Interviewer: The target is a transcriptional regulator from the Patescibacteria group, possibly just one domain of it.

Its sequence is: MDKALKQKLGHRFKIIEGQVRGLEEMLRKDIYCIDIITQISAVKHALAGIEDALMQNHLSTCVVHQMKKGKENTAIGEILKVYKLKRR

The starting antibody Fv, numbered sequentially along each chain, is: VH: QVQLQQPGAELVRPGASVKLSCKASGYDFDLGWINWFKQRPDQGLEWIGRIYAGNGETHYNQKFKDKAILTVDRSSSTAYMQLSSLTSEDSAVYYCTRDDPAGFIFFVPVYWGQGTSVTVSS VL: DVVMTQTPLSLPVSLGDQASISCRSSQTLPDDKAKFLLHWYLQKPGQSPKLLIYKASNRASGVPDRFSGSGSGTDFTLKISRVEAEDLGVYFCSQYYRSSITFGGGTKLEIK

In silico complex, binder last:
């Protein structure tokens, strides 16, 4: 993973970490449950954005290399594993 | 730094619709809420609604539910508010806002656009 | 619905004076919840509002320490220890109520 992408995703993880701490504070302050649930939904979508970026990087780097090295079955298997994980 | 750019003014006819833009820069657009506010001179600030830029989830003040539609275009980092069936009561300054994730101030309007003055007149 | 009542509506001061602005909420909440939901904004002439104090007493970034917020329950106060010319404008309190945001009517700080 290139250094610029790693730095970008690290920054986004820090923001999400702060949002989770904010959620815990809302719970302690007995904030309206719907408002807490709404912010949980926002955090879940933020994490999904990081997953998308990681998958795009994997496809454009590791998968390309695996196809060039004759490791097509490994590449396909790993992608299918992720697809199965995300198919809730 | 964080900037929210809004057009300065819109002149519209009664019964028409207008789509107000809010172009964001200087932060992670998809990681925050854009809130919209209406300000008339003697009536202070009213909250219209909010949209989460990451997934398009919206919440509306019930007063504005049939008046305003909030959308986002993540590719251009732009939020929109469409106001419909305009009357003179809709003449106001409209602000877009967002929180400050980089400053760790979440869920509170921190950054404000300069506002769009909407005038509904024949 | 929540009503936020600010007093005074207009506050004429001399530069260097202390200023005190009051905000009362129609919501009855436990003190720490009420503080958590209470914020202050300044709208300078010709400008948009700007966050000044969040969660009743926390200064936003770049806000001088001459600004302080306090209060609990339904009654909150913003104080300016020494008014400067850049402090002039309209001050708003706000409180969150079940996904909604309600503002007070504003207090205009002006030089007499």
């Amino acid at each position: 993973m290139d250094k610029a992408l790693k730095q970008k995703l690290g920054h986004r993880f820090k923001i999400i970490e702060g949002q989770v701490r904010g959620l815990e504070e809302m719970l302690r302050k007995d904030i309206y449950c719907i408002d807490i649930i709404t912010q949980i939904s926002a955090v879940k979508h933020a994490l999904a954005g990081i997953e998308d970026a990681l998958m795009q990087n994997h496809l454009s780097t590791c998968v390309v290399h695996q196809m060039k090295k004759g490791k097509e079955n490994t590449a396909i298997g790993e992608i299918l594993k992720v697809y199965k994980l995300k198919r809730r | 730094q964080v900037q929210l750019q809004q057009p300065g003014a819109e002149l519209v006819r009664p019964g028409a619709s207008v789509k107000l833009s809010c172009k964001a820069s200087g932060y992670d657009f998809d990681l925050g809420w854009i809130n919209w506010f209406k300000q008339r001179p003697d009536q202070g600030l009213e909250w219209i609604g909010r949209i989460y830029a990451g997934n398009g989830e919206t919440h509306y003040n019930q007063k504005f539910k049939d008046k305003a539609i909030l959308t986002v275009d993540r590719s251009s980092s732009t939020a929109y508010m469409q106001l419909s069936s305009l009357t003179s009561e809709d003449s106001a300054v409209y602000y877009c806002t967002r929180d400050d994730p980089a400053g760790f101030i979440f869920f509170v309007p921190v950054y404000w656009g300069q506002g769009t003055s909407v005038t509904v007149s024949s | 619905d929540v009503v936020m009542t600010q007093t005074p509506l207009s506050l004429p001061v001399s530069l260097g004076d202390q200023a005190s602005i009051s905000c009362r909420s129609s919501q009855t909440l436990p003190d720490d919840k009420a503080k958590f939901l209470l914020h202050w904004y300044l709208q300078k002439p010709g400008q948009s509002p700007k966050l000044l104090i969040y969660k009743a007493s926390n200064r936003a970034s770049g806000v001088p320490d001459r600004f302080s917020g306090s209060g609990s329950g339904t009654d909150f106060t913003l104080k300016i220890s020494r008014v400067e010319a850049e402090d002039l404008g309209v001050y708003f309190c706000s409180q969150y109520y079940r996904s909604s945001i309600t503002f007070g009517g504003g207090t205009k700080l002006e030089i007499k």

Designer: All the structures and effects we discuss come from computational prediction, and none is confirmed by experiment.

Interviewer: The first mutant is heavy L31E. In CDR-H1, Leu31 lies against target Arg12, Ile15 and Ala46, and its backbone hydrogen-bonds to target Gln19. What does glutamate do there?

Designer: It brings a large predicted loss, so the starting design remains our template, the best so far. The complex can no longer be placed reliably, which leaves no contacts to interpret. Arg12 might seem to invite an acid, but Ile15 and Ala46 are nonpolar, and burying a charge against them is probably costly.

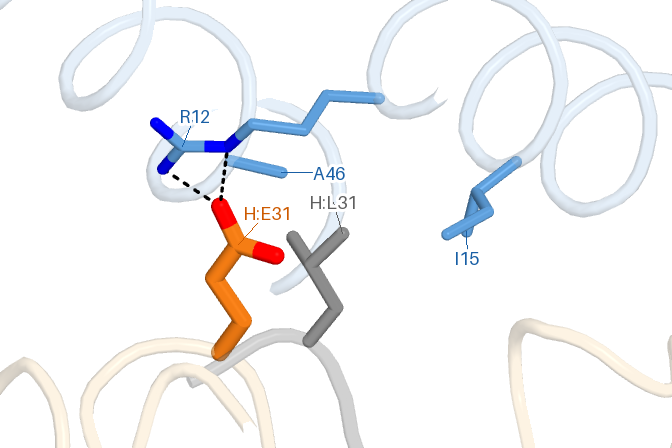
Heavy L31E beside target Arg12, Ile15 and Ala46, with the old side chain gray, the new one orange and target residues blue. Each close-up shows one of several predicted models, with close polar atoms joined by dashes; some don't hold up in repeat predictions, and the text doesn't count them.

Interviewer: What about heavy P101E with light D32S? Heavy Pro101, in CDR-H3, grazes target Ile15, and light Asp32, in CDR-L1, grazes target Lys29.

Designer: The pair ranks about level with the template and is not kept. Glu101 settles against Ile15, while Ser32 stays as marginal as the aspartate. Heavy Asp28 trades its hydrogen bond to target His11 for packing on Arg12. These small shifts may simply balance.

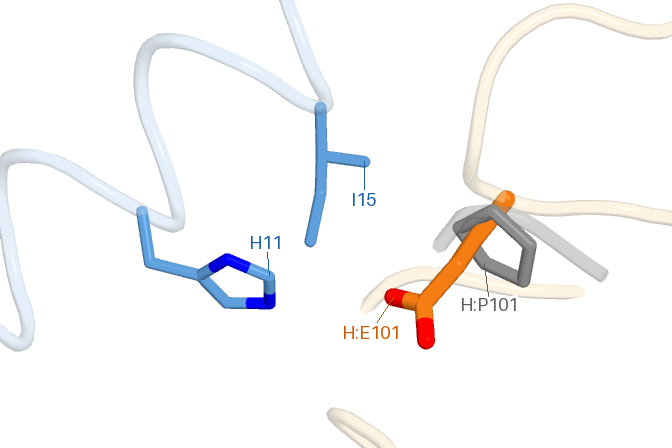
Heavy P101E with target His11 and Ile15.

Interviewer: Take heavy D30Y/W33Q/N55Y with light Y96K. On the heavy chain, Asp30 forms a salt bridge with target Arg12, Trp33 rests on Thr38 and hydrogen-bonds to Gln39, and Asn55 touches His45. Light Tyr96 lies on target Asp35.

Designer: Predicted affinity decreases, and the template stands. Tyr55 spreads over target Ser41, Ala42 and His45, and Lys96 pairs with Asp35. But Tyr30 has no stable partner, Gln33 hardly reaches Gln39, and heavy Leu31 loses its hold on Arg12 and Gln19. The losses around CDR-H1 plausibly outweigh the new contacts, though no single replacement can be blamed.

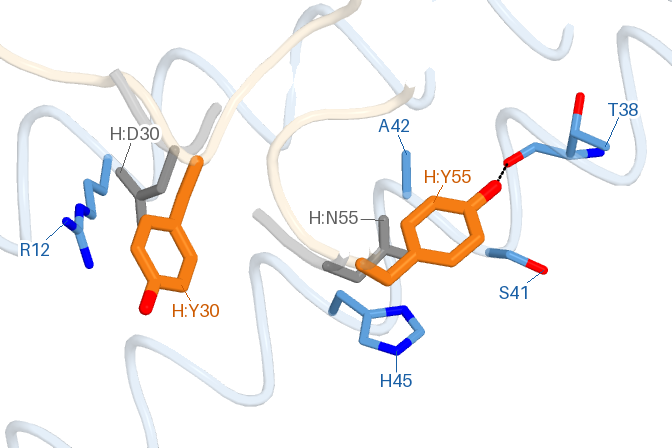
Heavy N55Y and D30Y with target Arg12, Thr38, Ser41, Ala42 and His45.

Interviewer: And heavy A53P/F106L? Ala53 in CDR-H2 has no lasting target contact, while Phe106 in CDR-H3 sits against target Gln19.

Designer: There is no appreciable predicted change, so neither is carried forward. Pro53 stays off the target. Leu106 touches target Gln19, Gly22, Met26 and Gln39, so a branched aliphatic side chain seems to fit between these helices, but its broader contact earns this mutant no advantage.

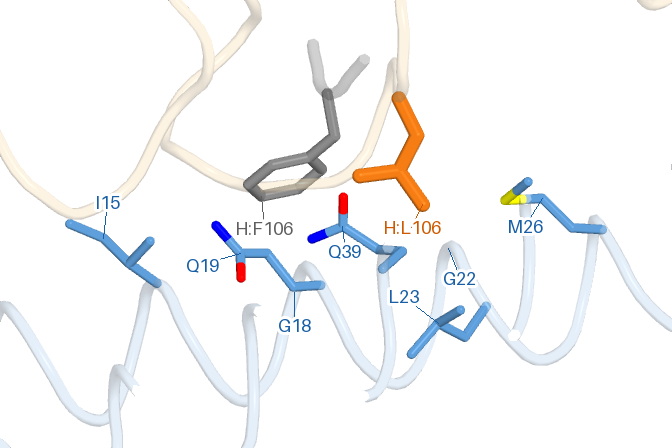
Heavy F106L among target Ile15, Gly18, Gln19, Gly22, Leu23, Met26 and Gln39.

Interviewer: How does heavy L31V fare, shortening the leucine that meets target Arg12, Ile15 and Ala46?

Designer: It is computed to be neutral, and the template keeps leucine. Valine covers the same residues, although the backbone hydrogen bond to target Gln19 disappears. Set beside glutamate, this suggests that nonpolar character matters more here than exact shape.

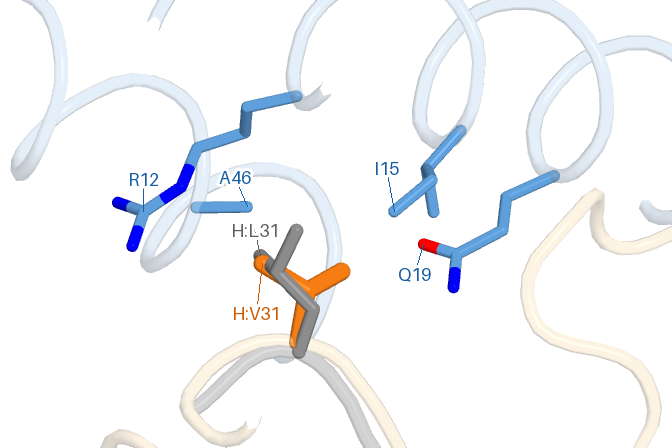
Heavy L31V with target Arg12, Ile15, Gln19 and Ala46.

Interviewer: What about heavy L31M, on that same patch of target Arg12, Ile15 and Ala46?

Designer: That is a predicted gain, and it becomes the template. Met31 retains Arg12, Ile15 and the backbone bond to Gln19, and it reaches target Ile16 in place of Ala46. Its longer, flexible side chain probably follows this hydrophobic helix face more closely than the branched ones can.

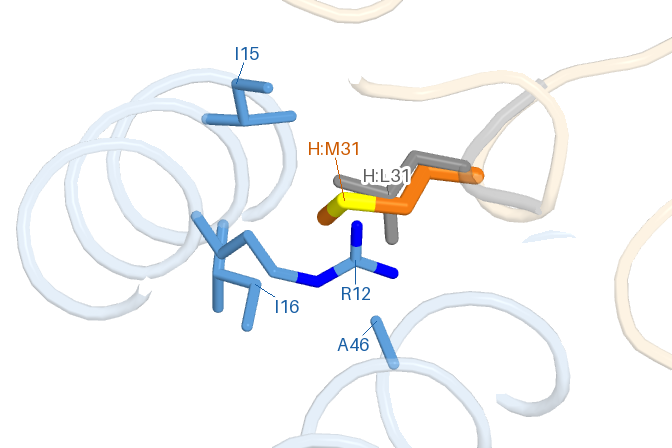
Heavy L31M with target Arg12, Ile15, Ile16 and Ala46.

Interviewer: Now heavy P101M. In this template, the backbone of Pro101 hydrogen-bonds to target Gln19.

Designer: Predicted affinity holds about steady, so proline stays. Met101 leans on target Ile15 but gives up the hydrogen bond, which looks like an even exchange.

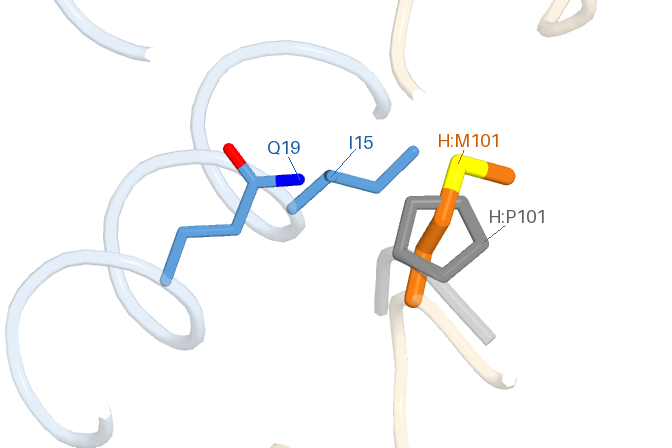
Heavy P101M with target Ile15 and Gln19.

Interviewer: In CDR-L3, light Ser99 hydrogen-bonds to target Asp35 through both backbone and side chain. What happens with light S99K?

Designer: It is expected neither to help nor to hurt, and is left out. Lys99 preserves the backbone bond but forms no salt bridge, despite the nearby acid. The serine hydroxyl appears dispensable, perhaps because the backbone does the useful work.

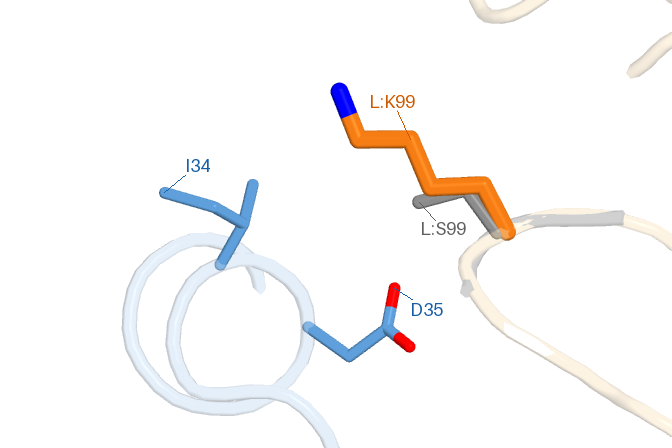
Light S99K with target Ile34 and Asp35.

Interviewer: Consider heavy W33T/F106H with light R98Y/S99N. Heavy Trp33 engages target Thr38 and Gln39, and heavy Phe106 now touches Met26 and Gln39. Light Arg98 lies against target Tyr32, and light Ser99 bonds to Asp35.

Designer: This mutant ranks far worse, and the template is unchanged. Thr33 falls out of contact, His106 touches only target Gln19, and heavy Met31 loses its backbone bond. Tyr98 stays on Tyr32, and both new light residues make backbone bonds to Asp35. New hydrogen bonds from heavy Asn55 and Glu57 to target His45 and Ser41 do not compensate. Stripping large hydrophobic side chains from around Gln39 is a likely cause, though the replacements are not separated.

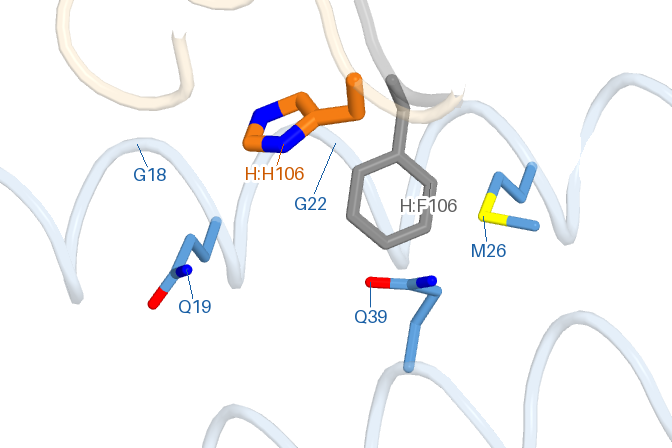
Heavy F106H with target Gly18, Gln19, Gly22, Met26 and Gln39.

Interviewer: Then comes heavy D30E/N55F/F106L/F107Y. Asp30 pairs with target Arg12, Asn55 touches His45, Phe106 rests on Met26 and Gln39, and Phe107 only skims Met26, Asp35 and Gln39.

Designer: The set is computed to be favorable, and all four enter the template. Glu30 maintains the salt bridge, Phe55 covers target Ala42 and His45, and Leu106 adds Gln19, Gly22 and Leu23. Tyr107 closes in on the residues that phenylalanine skimmed and hydrogen-bonds to the backbone of Asp35, presumably through its hydroxyl. Fuller packing with an added polar anchor could explain the result, but the credit belongs to the group.

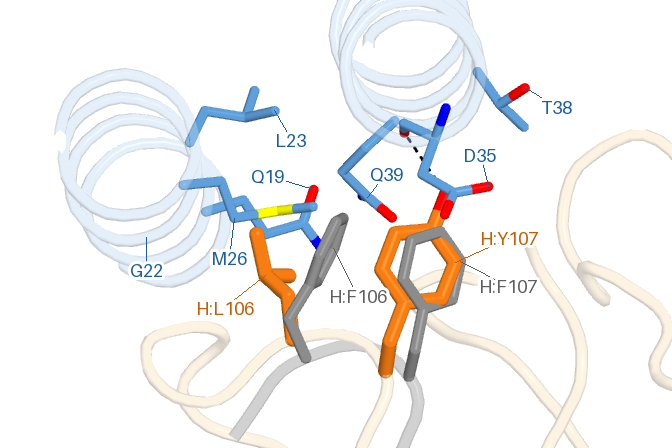
Heavy F106L and F107Y with target Gln19, Gly22, Leu23, Met26, Asp35, Thr38 and Gln39.

Interviewer: What does heavy P101M do on this template, where Pro101 just brushes target Ile15?

Designer: Here it is expected to hurt, and it is not adopted. Met101 makes only glancing contact with target Ile15 and Gln19. The replacement was neutral earlier, so its effect seems to depend on its neighbors. It may sacrifice proline's rigidity without finding a snug fit in return.

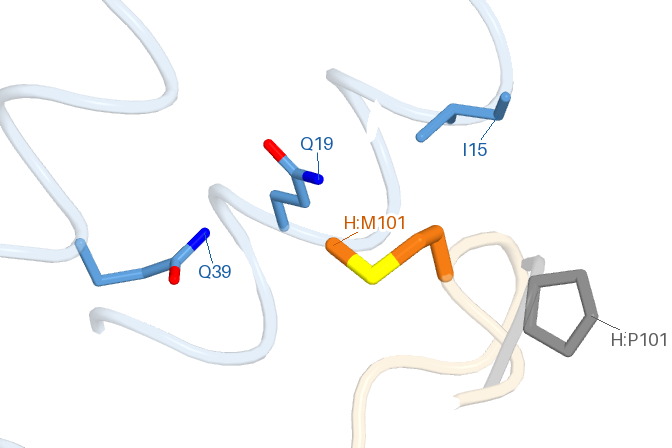
Heavy P101M with target Ile15, Gln19 and Gln39.

Interviewer: And heavy Y52H/P101M? Tyr52 in CDR-H2 rests on target Ala42, and Pro101 has that faint contact with Ile15.

Designer: Predicted affinity increases, making this the new template. His52 still sits on Ala42, while Met101 now packs against Ile15 and makes a backbone hydrogen bond to target Gln19. Light Tyr96 picks up target Ile31, although heavy Glu30 loses its salt bridge and heavy Phe104 leaves target Gly18 and Arg21. Since P101M alone ranks worse, Y52H makes the difference, perhaps because a smaller ring lets the loops settle differently. We do not see its effect without the methionine.

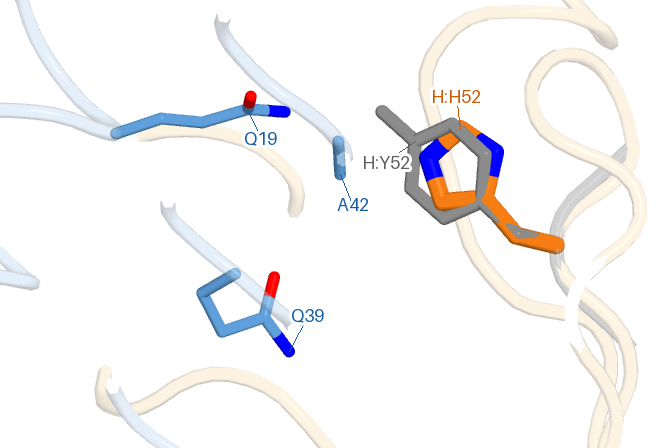
Heavy Y52H with target Gln19, Gln39 and Ala42.

Interviewer: Heavy Ile105 is in CDR-H3 but has no steady contact with the target. What comes of heavy I105Y?

Designer: It ranks about the same, so isoleucine remains. Tyr105 finds no partner either. Nearby, heavy Leu106 and Tyr107 gain contacts with target Gly22, Met26 and Asp35, while light Tyr96 loses Ile31, with no net benefit.

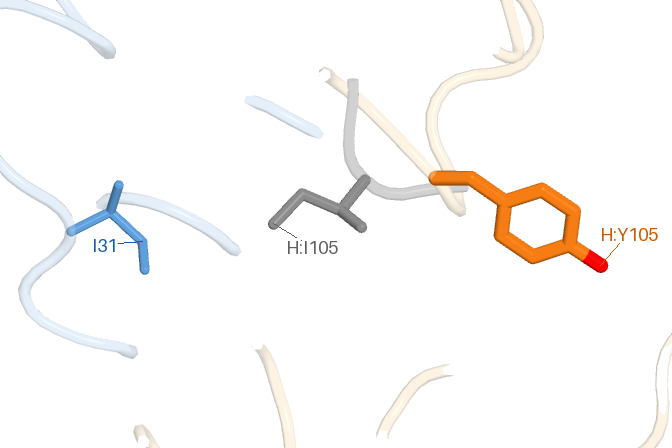
Heavy I105Y with target Ile31.

Interviewer: Suppose heavy I105Y is joined by light D31E. Like heavy Ile105, light Asp31 in CDR-L1 makes no consistent target contact.

Designer: I see neither a predicted gain nor a loss, and the template stays. Both new side chains remain unengaged, which probably explains it. Light Lys33 adds packing on target Ile31, to no evident effect.

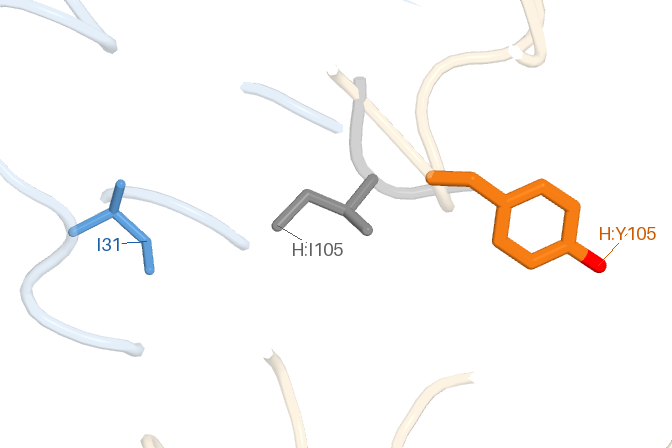
Heavy I105Y with target Ile31.

Interviewer: And light D31E alone, lengthening that unengaged aspartate?

Designer: Predicted affinity is essentially unchanged, and it is not retained. Glu31 has the same charge and still does not engage the target. Heavy His59 slips off target Thr38 and light Tyr96 off target Ile31, apparently at little cost.

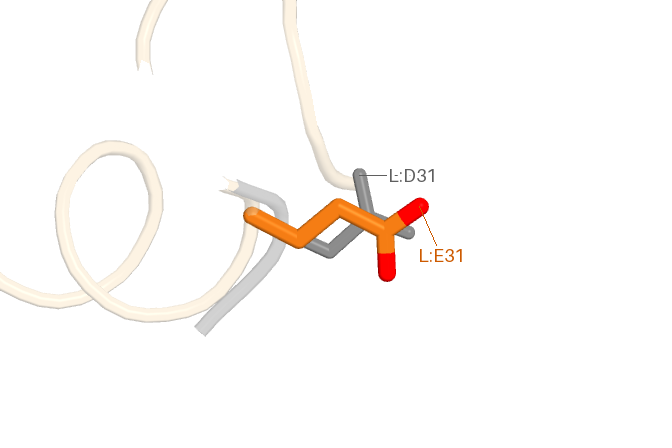
Light D31E, with no target residue close enough to be drawn.

Interviewer: What about heavy A53P with light D31E, where neither original residue holds the target?

Designer: The pair is computed to be neutral and is set aside. Neither new residue makes a steady contact. Elsewhere, heavy CDR-H3 gains packing on target Arg21, Gly22 and Leu23, while other heavy residues lose some on Arg12, Ile16 and Thr38, so the changes may offset each other.

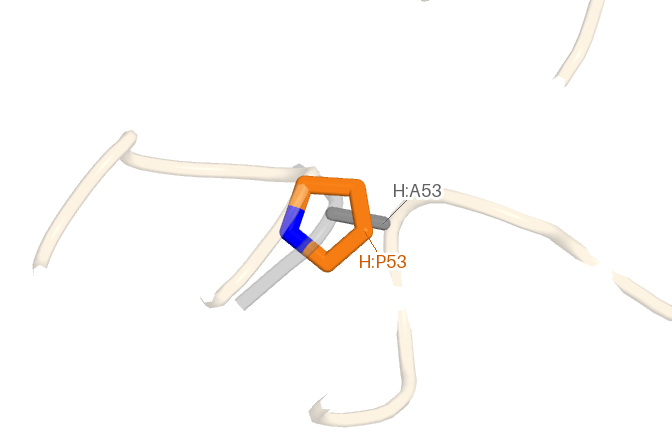
Heavy A53P, with no target residue close enough to be drawn.

Interviewer: Which design comes out best overall?

Designer: The template carrying heavy D30E/L31M/Y52H/N55F/P101M/F106L/F107Y, with the light chain unaltered. It ranks far better than the start, and its interface is predicted with confidence.

Its sequence is: VH: QVQLQQPGAELVRPGASVKLSCKASGYDFEMGWINWFKQRPDQGLEWIGRIHAGFGETHYNQKFKDKAILTVDRSSSTAYMQLSSLTSEDSAVYYCTRDDMAGFILYVPVYWGQGTSVTVSS VL: DVVMTQTPLSLPVSLGDQASISCRSSQTLPDDKAKFLLHWYLQKPGQSPKLLIYKASNRASGVPDRFSGSGSGTDFTLKISRVEAEDLGVYFCSQYYRSSITFGGGTKLEIK

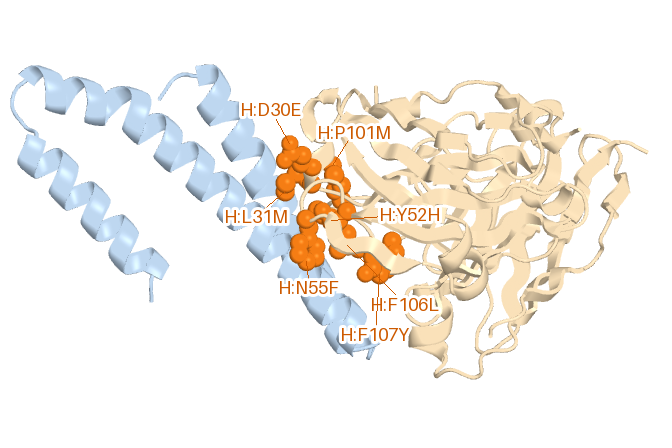
The whole final complex, with the target pale blue, the binder pale orange and side chains that differ from the start as orange spheres.

Interviewer: So what does this target want from a binder?

Designer: The predictions favor nonpolar cover over target Ile15, Ile16 and Ala46, best supplied by methionine at heavy 31. Heavy Asp28 pairs with neighboring Arg12. Methionine at heavy 101 adds packing on Ile15 and a backbone bond to Gln19, but is favorable only alongside heavy His52.

Along the target helix from Asp35 to His45, they favor rings and hydrophobic bulk: heavy Trp33 at Thr38 and Gln39, His52 and Phe55 around Ala42, Leu106 at Gln39 and Tyr107 at Asp35. Most of these are supported only in combination. The light chain holds the adjoining surface, with Lys55 paired to target Glu25, Phe36 and Leu37 on Ile31, Arg98 on Tyr32, and Tyr96 and Ser99 hydrogen-bonded to Asp35.

They argue against an acid at heavy 31 and, less directly, against shrinking heavy Trp33, which occurs only in combinations that rank worse. Little is expected from changing heavy 53, heavy 105 or light 31, which stay off the target, and an opposite charge near target Arg12 or Asp35 is no guarantee of a predicted gain.